Designing a minibinder against an Inovirus Gp2 family protein

The target is an Inovirus Gp2 family protein from Enterobacteriaceae, possibly a single domain of it.

Target sequence: MYTESNVKLSCNALWQKYVLATLYRAAATHPKIKLLQFKLIPCPGMNKAIPSLMADFTGELHRLISEYLQCKRRKDKSVEPAPLYYLWSREAVANDTTPYLMVLLLNNDVWCKSREVVALRNLIEQAWGKVLGEDNSITHLG

The binder is a 74-residue miniprotein that starts as: MEIKETTRFEKEIEDDDGAKLTVRLELLRDNDNIEFYHVSAEYKKKGVELGLEYPETKDDNVYDALLFLKSLSR

Predicted starting complex, target first:
């Protein structure tokens, strides 16, 4: 139900509008969408220590993808720019290592080949590794 | 694309039931002085955290832009 004046949208209604905007823009931008779903597992206590954890991760992933695609475009001008659209969620209260579930909405023409998927997974791991930090990610010494 | 400048606006709103929405608008300028922005949002309610981001160009969805401005003005 929608009324015209003085209606303040709830946080949930606004959230749903942003979700729809994300999906609509990805569909308008990409001729064919490829979904890539993965989990990011934080170290214990990391959510409290780094309140901007997901913003830091997505910022770094954006940077790495942009650099990767720029490098490809220097070698093959037919490679199109591929803006990144994503959604993530976390059902957080059970414990502080509950994973973040992430879905990327990708341009299938750019990321459909297995070689490209492997490269993308490496970029995701690099971005997450940077956010985890060297001291927080050291679990195997030898 | 290499980003030269970033200007950020952020607004958090909260409903009576404790649901929170944080919306961030980042204005970006690249090496060619082309301006664009990213919209990002985080939603939190009762142990659930959700996030999203999409890039915006100057040819933005008017309805989404109006909703974003409304949330910032509050």
């Amino acid at each position: 139900m929608y009324t015209e004046s003085n209606v303040k949208l709830s946080c949930n209604a606004l959230w749903q509008k942003y979700v729809l905007a994300t999906l609509y823009r990805a569909a308008a931008t990409h001729p064919k969408i490829k979904l890539l779903q993965f989990k990011l597992i934080p170290c214990p206590g990391m959510n409290k220590a780094i309140p901007s954890l997901m913003a830091d991760f997505t910022g770094e992933l954006h940077r790495l993808i942009s650099e990767y695609l720029q490098c490809k475009r220097r070698k093959d001008k037919s490679v199109e720019p591929a803006p990144l659209y994503y959604l993530w969620s976390r059902e957080a209260v059970a414990n502080d290592t509950t994973p973040y579930l992430m879905v990327l909405l990708l341009n299938n023409d750019v990321w459909c080949k297995s070689r490209e998927v492997v490269a993308l997974r490496n970029l995701i791991e690099q971005a997450w590794g940077k956010v985890l930090g060297e001291d927080n990610s050291i679990t195997h010494l030898g | 694309m290499e980003i030269k400048e970033t200007t950020r606006f952020e607004k958090e709103i909260e409903d009576d039931d404790g649901a929170k929405l944080t919306v961030r608008l980042e204005l970006l300028r690249d090496n060619d002085n082309i301006e664009f922005y990213h919209v990002s949002a985080e939603y939190k309610k009762k142990g659930v955290e959700l996030g999203l981001e999409y890039p915006e160009t100057k040819d933005d969805n008017v309805y989404d832009a109006l909703l974003f401005l409304k949330s910032l003005s509050r």

The site includes the target's strand from L84 to E91 and a neighboring helix that presents C11, W15, Y18, T22 and R25. The binder's fourth strand pairs with that target strand through backbone hydrogen bonds, while its sheet and helix cover the target helix.

All structures and outcomes here come from computer predictions of the interface, and none is measured. Each trial edits the reference, meaning the best design so far, and is compared with it. Edited positions always belong to the binder.

1. The first edit is E to Y at position 56, where the glutamate only grazes target R25. The design ranks better and becomes the reference. The tyrosine lies against R25, probably because its ring offers the long arginine side chain a broad surface.

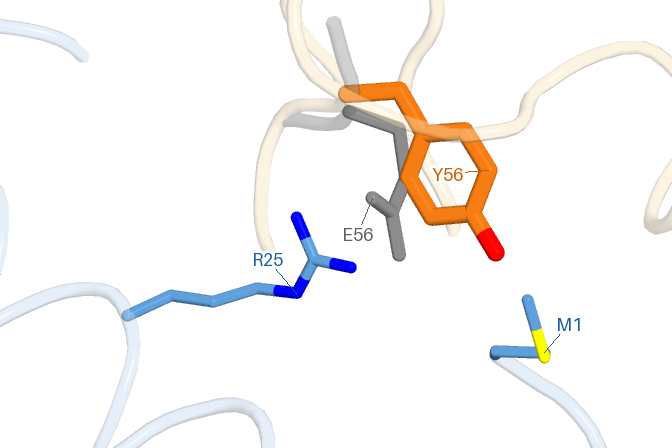
E to Y at position 56 is shown near target M1 and R25, with the old side chain gray, the new one orange and target residues blue. In every panel, a dashed line is a polar contact in that particular model; the text goes by what most predictions agree on, which may be fewer bonds.

2. The edits are Y to E at position 54, P to N at 55 and T to S at 57. The tyrosine touches target A21, T22, R25 and Y85, the proline touches P83 to Y85, and the threonine has no steady partner. Predicted affinity rises, and all three carry forward. In a shifted pose, E54 hydrogen-bonds to target T22 and forms a salt bridge with R25. N55 bonds to target T58 and pairs its backbone with L84, while S57 brushes H62. The new polar bonds plausibly explain the gain, though no edit is isolated.

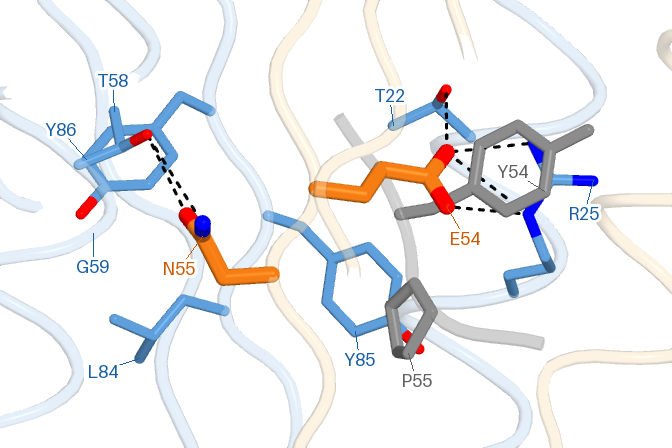
Y to E at 54 and P to N at 55 are shown with target T22, R25, T58 and L84.

3. This trial makes I to M at position 3, E to R at 53 and E to Y at 54. I3 has no steady contact, E53 touches target M54, T58, Y86 and W88, and E54 bonds to T22 and R25. The variant ranks lower. The pose moves, with M3 reaching target R63 and R53 bonding to A55 and T58. Y54 still touches target T22 and R25 but loses both polar bonds, a likely part of the cost.

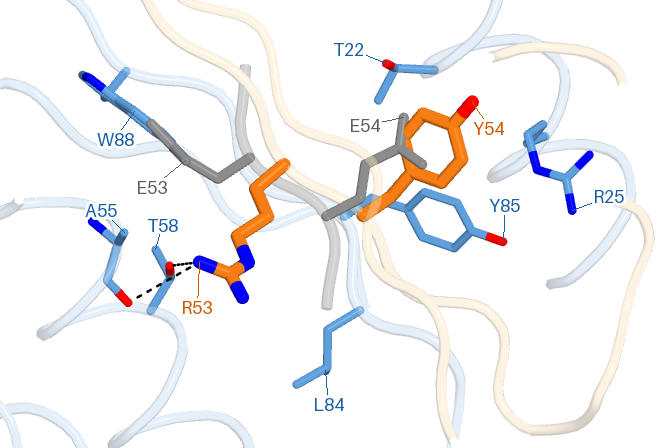
E to R at 53 and E to Y at 54 appear with target T22, R25, T58 and W88.

4. Next come E to D at position 14, D to P at 15 and A to F at 19. E14 and A19 skim target C11, while D15 touches S10 and C11 and bonds to the C11 backbone. The calculation disfavors the set. P15 and F19 touch target C11, but the hydrogen bond is gone, D14 has no steady partner, and binder I13 and L21 leave C11. Proline may suit this strand poorly.

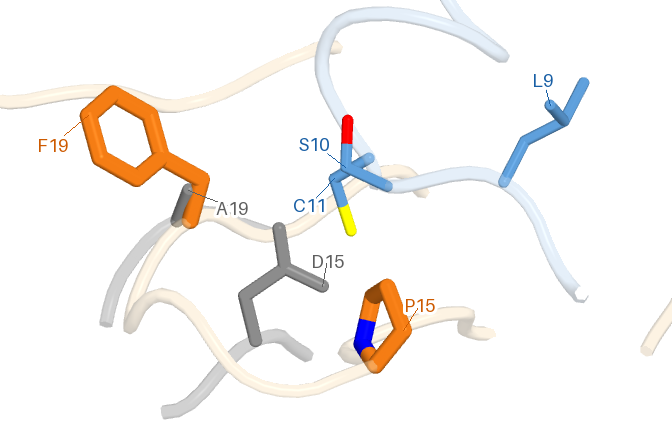
D to P at 15 and A to F at 19 are shown by target L9, S10 and C11, with the old binder overlaid on the new pose.

5. The edits are I to F at position 34 and E to I at both 42 and 49. I34 has no lasting contact, both glutamates lie against target W88, and E49 also touches V93 and pairs with the R90 backbone. This design ranks higher and is the new reference. F34 meets target H62 and R63, I42 covers I50, P51 and W88, and I49 keeps W88 and the backbone bond. Binder D30 and D32 gain salt bridges to target R63. Nonpolar cover probably suits the tryptophan, but the credit cannot be divided.

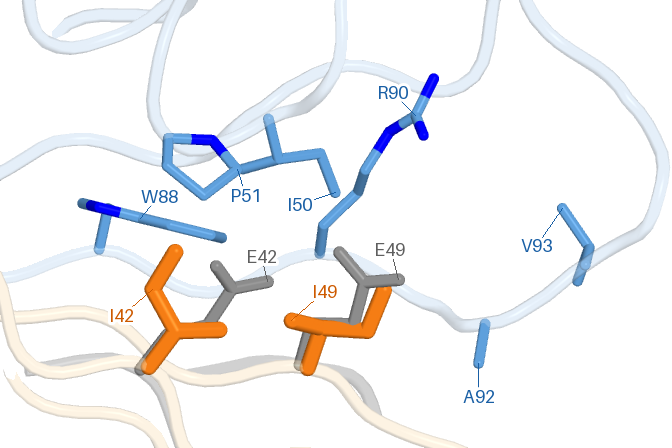
E to I at 42 and 49 is shown with target I50, P51, W88 and R90.

6. Here the edits are V to E at position 23, F to L at 34 and L to F at 69. V23 and L69 rest on target Y18, and F34 on H62 and R63. Predicted affinity falls sharply. E23 hydrogen-bonds to target Y18, but F69 loses it, L34 keeps only R63, and binder D32 loses its salt bridges. Thinner packing and a charge in a nonpolar patch may both contribute.

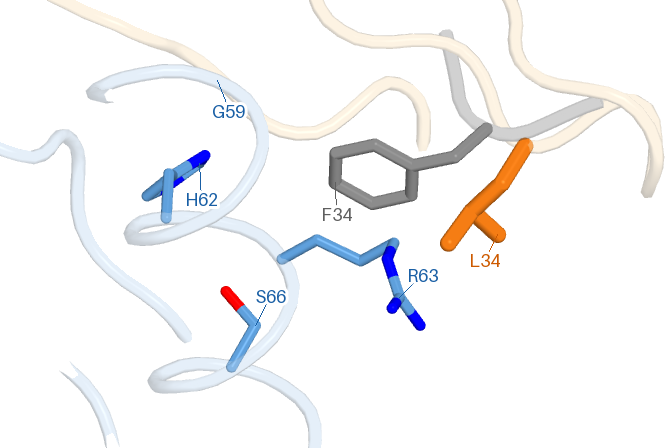
F to L at 34 is shown with target G59, H62, R63 and S66.

7. This trial makes L to I at position 52, E to I at 53 and L to P at 72. L52 nestles among target W15, Y18, V19, T22 and L87, E53 pairs with Y86 and bonds to W88, and L72 touches Y18. The variant ranks far worse. No reliable complex is predicted, so new contacts cannot be read. Isoleucine's different branching may fit badly at 52, and proline may disrupt the binder's helix.

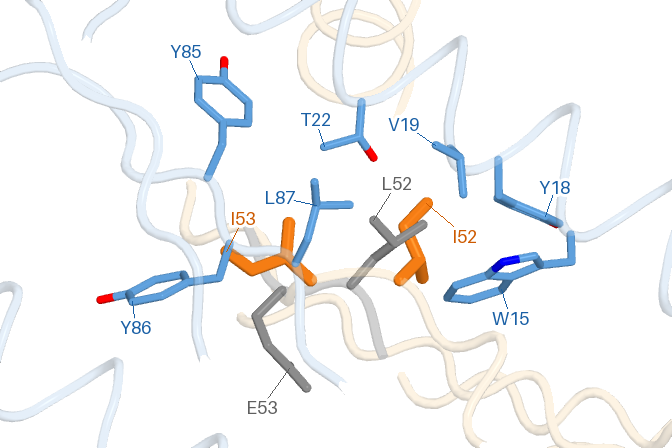
L to I at 52 and E to I at 53 are overlaid on the reference pose near target W15, Y18, Y86 and L87.

8. The edits are E to K at position 5, V to A at 48 and E to I at 53. E5 has no steady partner, V48 grazes target R90 and A92, and E53 lies across M54, T58, Y86 and W88. The calculation favors this set, which becomes the reference. K5 and A48 still touch little. I53 gives up the hydrogen bond to target W88 but keeps the packing and backbone pairing, plausibly suiting this largely nonpolar surface. Its presence here suggests that trial 7 suffers from the edits at 52 or 72.

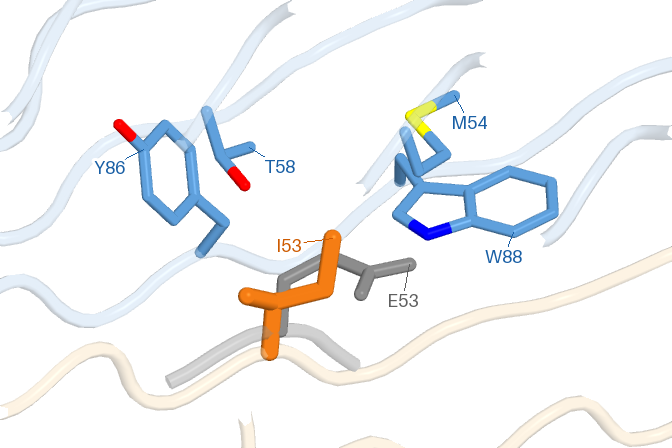
E to I at 53 is shown with target M54, T58, Y86 and W88.

9. The edits are M to Y at position 1, A to Y at 41 and I to Y at 49. M1 touches target D56, K130 and E134, A41 touches W15 and Y18, and I49 touches W88 and A92. The result ranks worse. Y1 keeps only target K130, Y41 loses W15 but bonds to R25, and Y49 trades A92 for I50 and R90. The larger rings may fit these spaces less well.

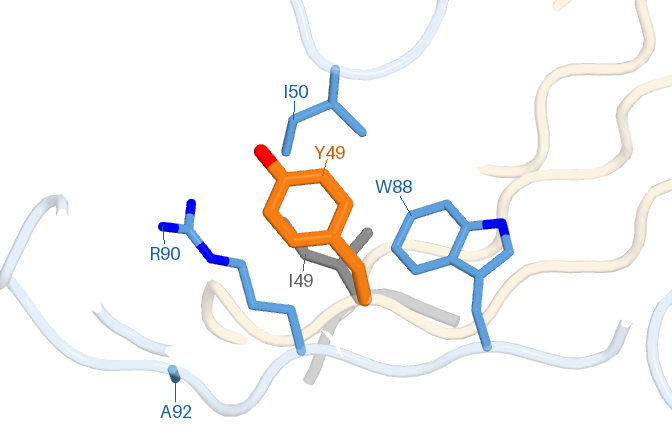
I to Y at 49 appears with target I50, W88, R90 and A92.

10. The only edit is R to E at position 24, whose arginine rests against target P51. Predicted affinity falls. The glutamate hardly reaches P51, and binder L21 and A41 lose target W15. The shorter, acidic side chain seems a poorer substitute at this edge.

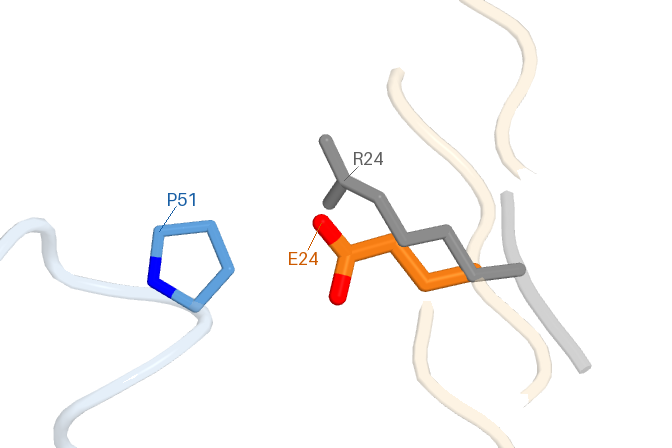
R to E at 24 is shown beside target P51.

11. The edit is N to P at position 55. The asparagine bonds to the side chain and backbone of target T58, touches H62 and pairs with the L84 backbone. The design ranks far lower. Proline touches target H62, L84 and Y86 but makes none of those bonds. Since the edit stands alone, the likely cause is that proline has neither a backbone NH nor a polar side chain.

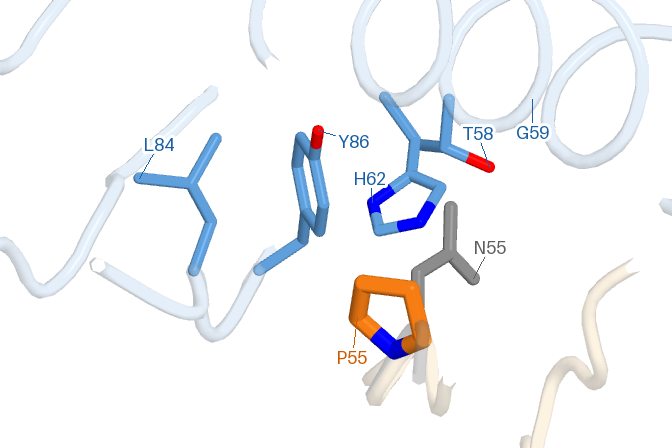
N to P at 55 is shown with target T58, H62, L84 and Y86.

12. This trial makes D to N at position 60, F to Y at 68 and L to F at 72. D60 brushes target P83, F68 touches Y18 and A21, and L72 touches L14 and Y18. The set is disfavored by the calculation. N60 reaches target E80, Y68 exchanges A21 for R25, and F72 gains a backbone bond to Y18 but loses L14. Binder I13 and L21 also lose contacts with the target helix, so the added bulk may loosen that patch.

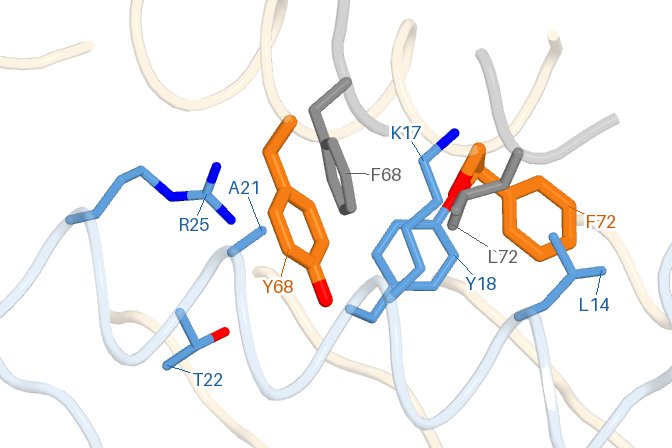
F to Y at 68 and L to F at 72 appear with target L14, Y18, A21 and R25.

13. The edits are D to F at position 30, A to I at 48 and N to K at 55. D30 forms a salt bridge with target R63 near the like-charged E60, A48 skims R90 to A92, and N55 bonds to T58 and L84. Predicted affinity drops steeply. F30 lies against target G59 and R63, and I48 pairs with the A92 backbone. K55 loses the asparagine's bonds and brings a positive charge near target R25, a likely penalty alongside the lost salt bridge.

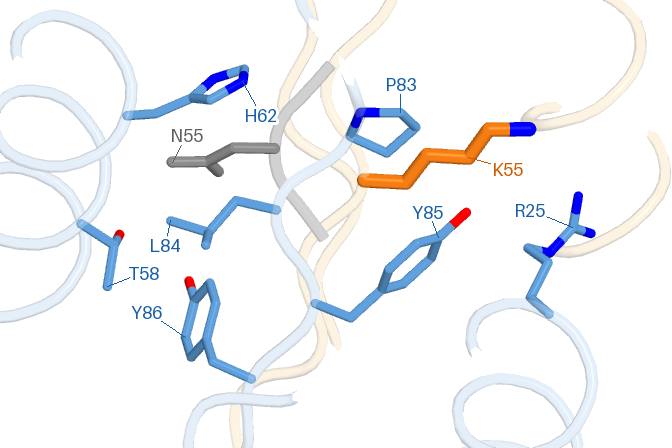
N to K at 55 is shown with target R25, T58, L84 and Y85.

14. Next are I to V at position 42, G to P at 51 and N to T at 55. I42 touches target P51 and W88, G51 pairs with the W88 backbone, and N55 bonds to T58 and L84. The calculation strongly disfavors the variant and finds no dependable placement for it. Proline at 51 could break the strand pairing, and threonine may not reproduce the asparagine's bonds, but neither explanation is tested alone.

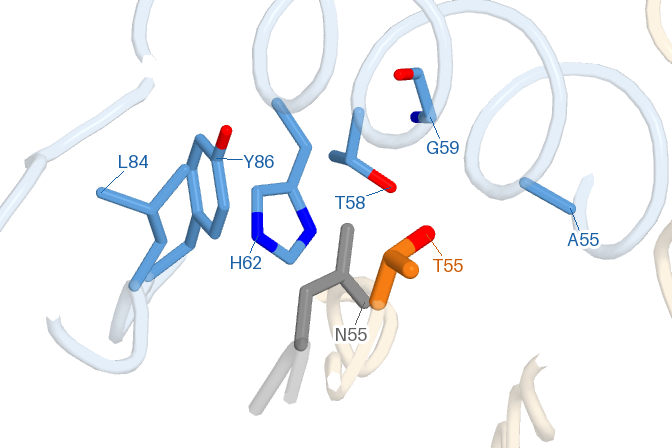
N to T at 55 is overlaid on the reference pose near target T58, H62, L84 and Y86.

15. The edits are K to R at position 5, D to N at 15 and L to Q at 72. K5 has no steady contact, D15 touches target S10 and bonds to C11, and L72 lies on L14 and Y18. This design ranks much worse. R5 gains a salt bridge with target D56, N15 keeps the aspartate's contacts, and Q72 bonds to K17 but leaves L14. Binder I13 also loses target L14 and L21 loses W15, yet the contacts do not clearly explain so large a drop.

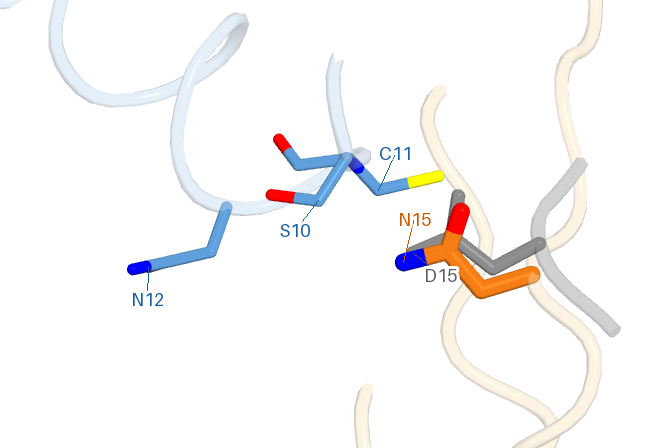
D to N at 15 is shown with target S10, C11 and N12.

16. This trial makes D to E at position 15, Y to F at 43 and I to K at 49. D15 meets target S10 and C11, Y43 meets C11, N12 and W15, and I49 meets W88 and A92. The variant ranks lower. E15 and F43 keep the old contacts, while K49 loses target A92 and binder R24 and I42 both leave P51. Weaker nonpolar cover there is a possible cause.

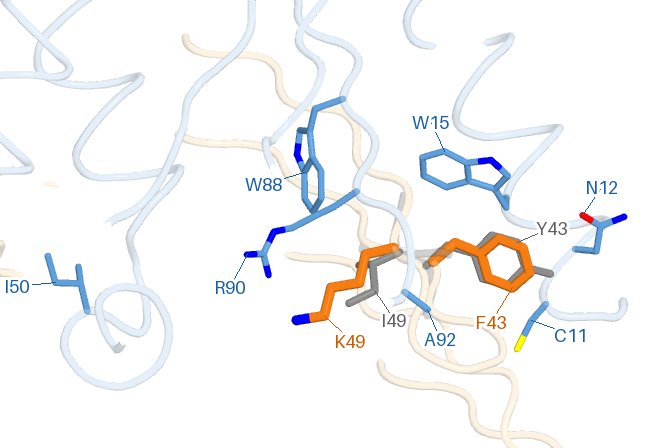
I to K at 49 and Y to F at 43 appear with target C11, W15, W88 and A92.

17. The single edit is R to I at position 24, where the arginine touches target P51. Predicted affinity falls. Isoleucine also touches P51, so that contact does not explain the result. As with glutamate here, binder L21 loses target W15, hinting that the arginine helps set the wider fit.

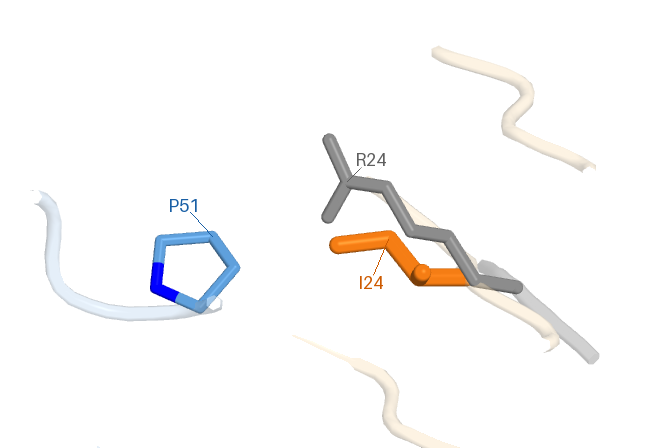
R to I at 24 is shown beside target P51.

18. The edits are D to N at position 15, R to M at 24 and N to V at 55. D15 bonds to target C11, R24 touches P51, and N55 bonds to T58 and L84. The design ranks far worse, with no trustworthy complex predicted. Valine's side chain cannot bond to target T58, which fits the other replacements of N55, though the other two edits may share the cost.

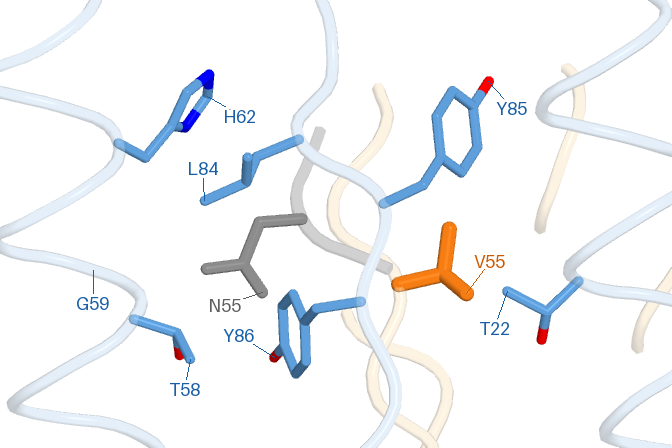
N to V at 55 is shown with target T58, H62, L84 and Y86.

The best design is the one from trial 8, carrying the edits of trials 1, 2, 5 and 8. It ranks far better than the start, and its interface is predicted with confidence.

Final sequence: MEIKKTTRFEKEIEDDDGAKLTVRLELLRDNDNFEFYHVSAIYKKKGAILGLIENYSKDDNVYDALLFLKSLSR

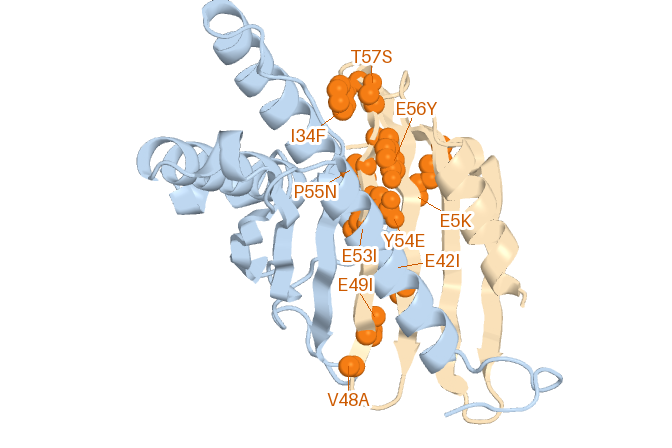
The final complex is shown with the target pale blue, the binder pale orange and side chains that differ from the start as orange spheres.

The predictions favor a binder whose fourth strand pairs with target L84, Y86, W88 and R90 through the backbones of positions 55, 53, 51 and 49. Asparagine at 55 has the clearest support: it also bonds to target T58, and every variant that replaces it ranks far worse. Beside it, glutamate at 54 complements target T22 and R25. Tyrosine at 56 is favored over glutamate, although its partner in the final model is target P83. Arginine at 24 is preferred to both glutamate and isoleucine.

The remaining preferences come from combined edits and are less certain. The calculation favors isoleucines at 42, 49 and 53 around target W88, leucine at 52 against W15 and Y18, and phenylalanine at 34 against H62 and R63, with aspartates at 30 and 32 near R63. Nonpolar V23, F68, L69 and L72 cover target Y18, and D15 bonds to the C11 backbone. The predictions argue against proline in the pairing strand or the helix, positive charge near target R25, and added charge or bulk around Y18.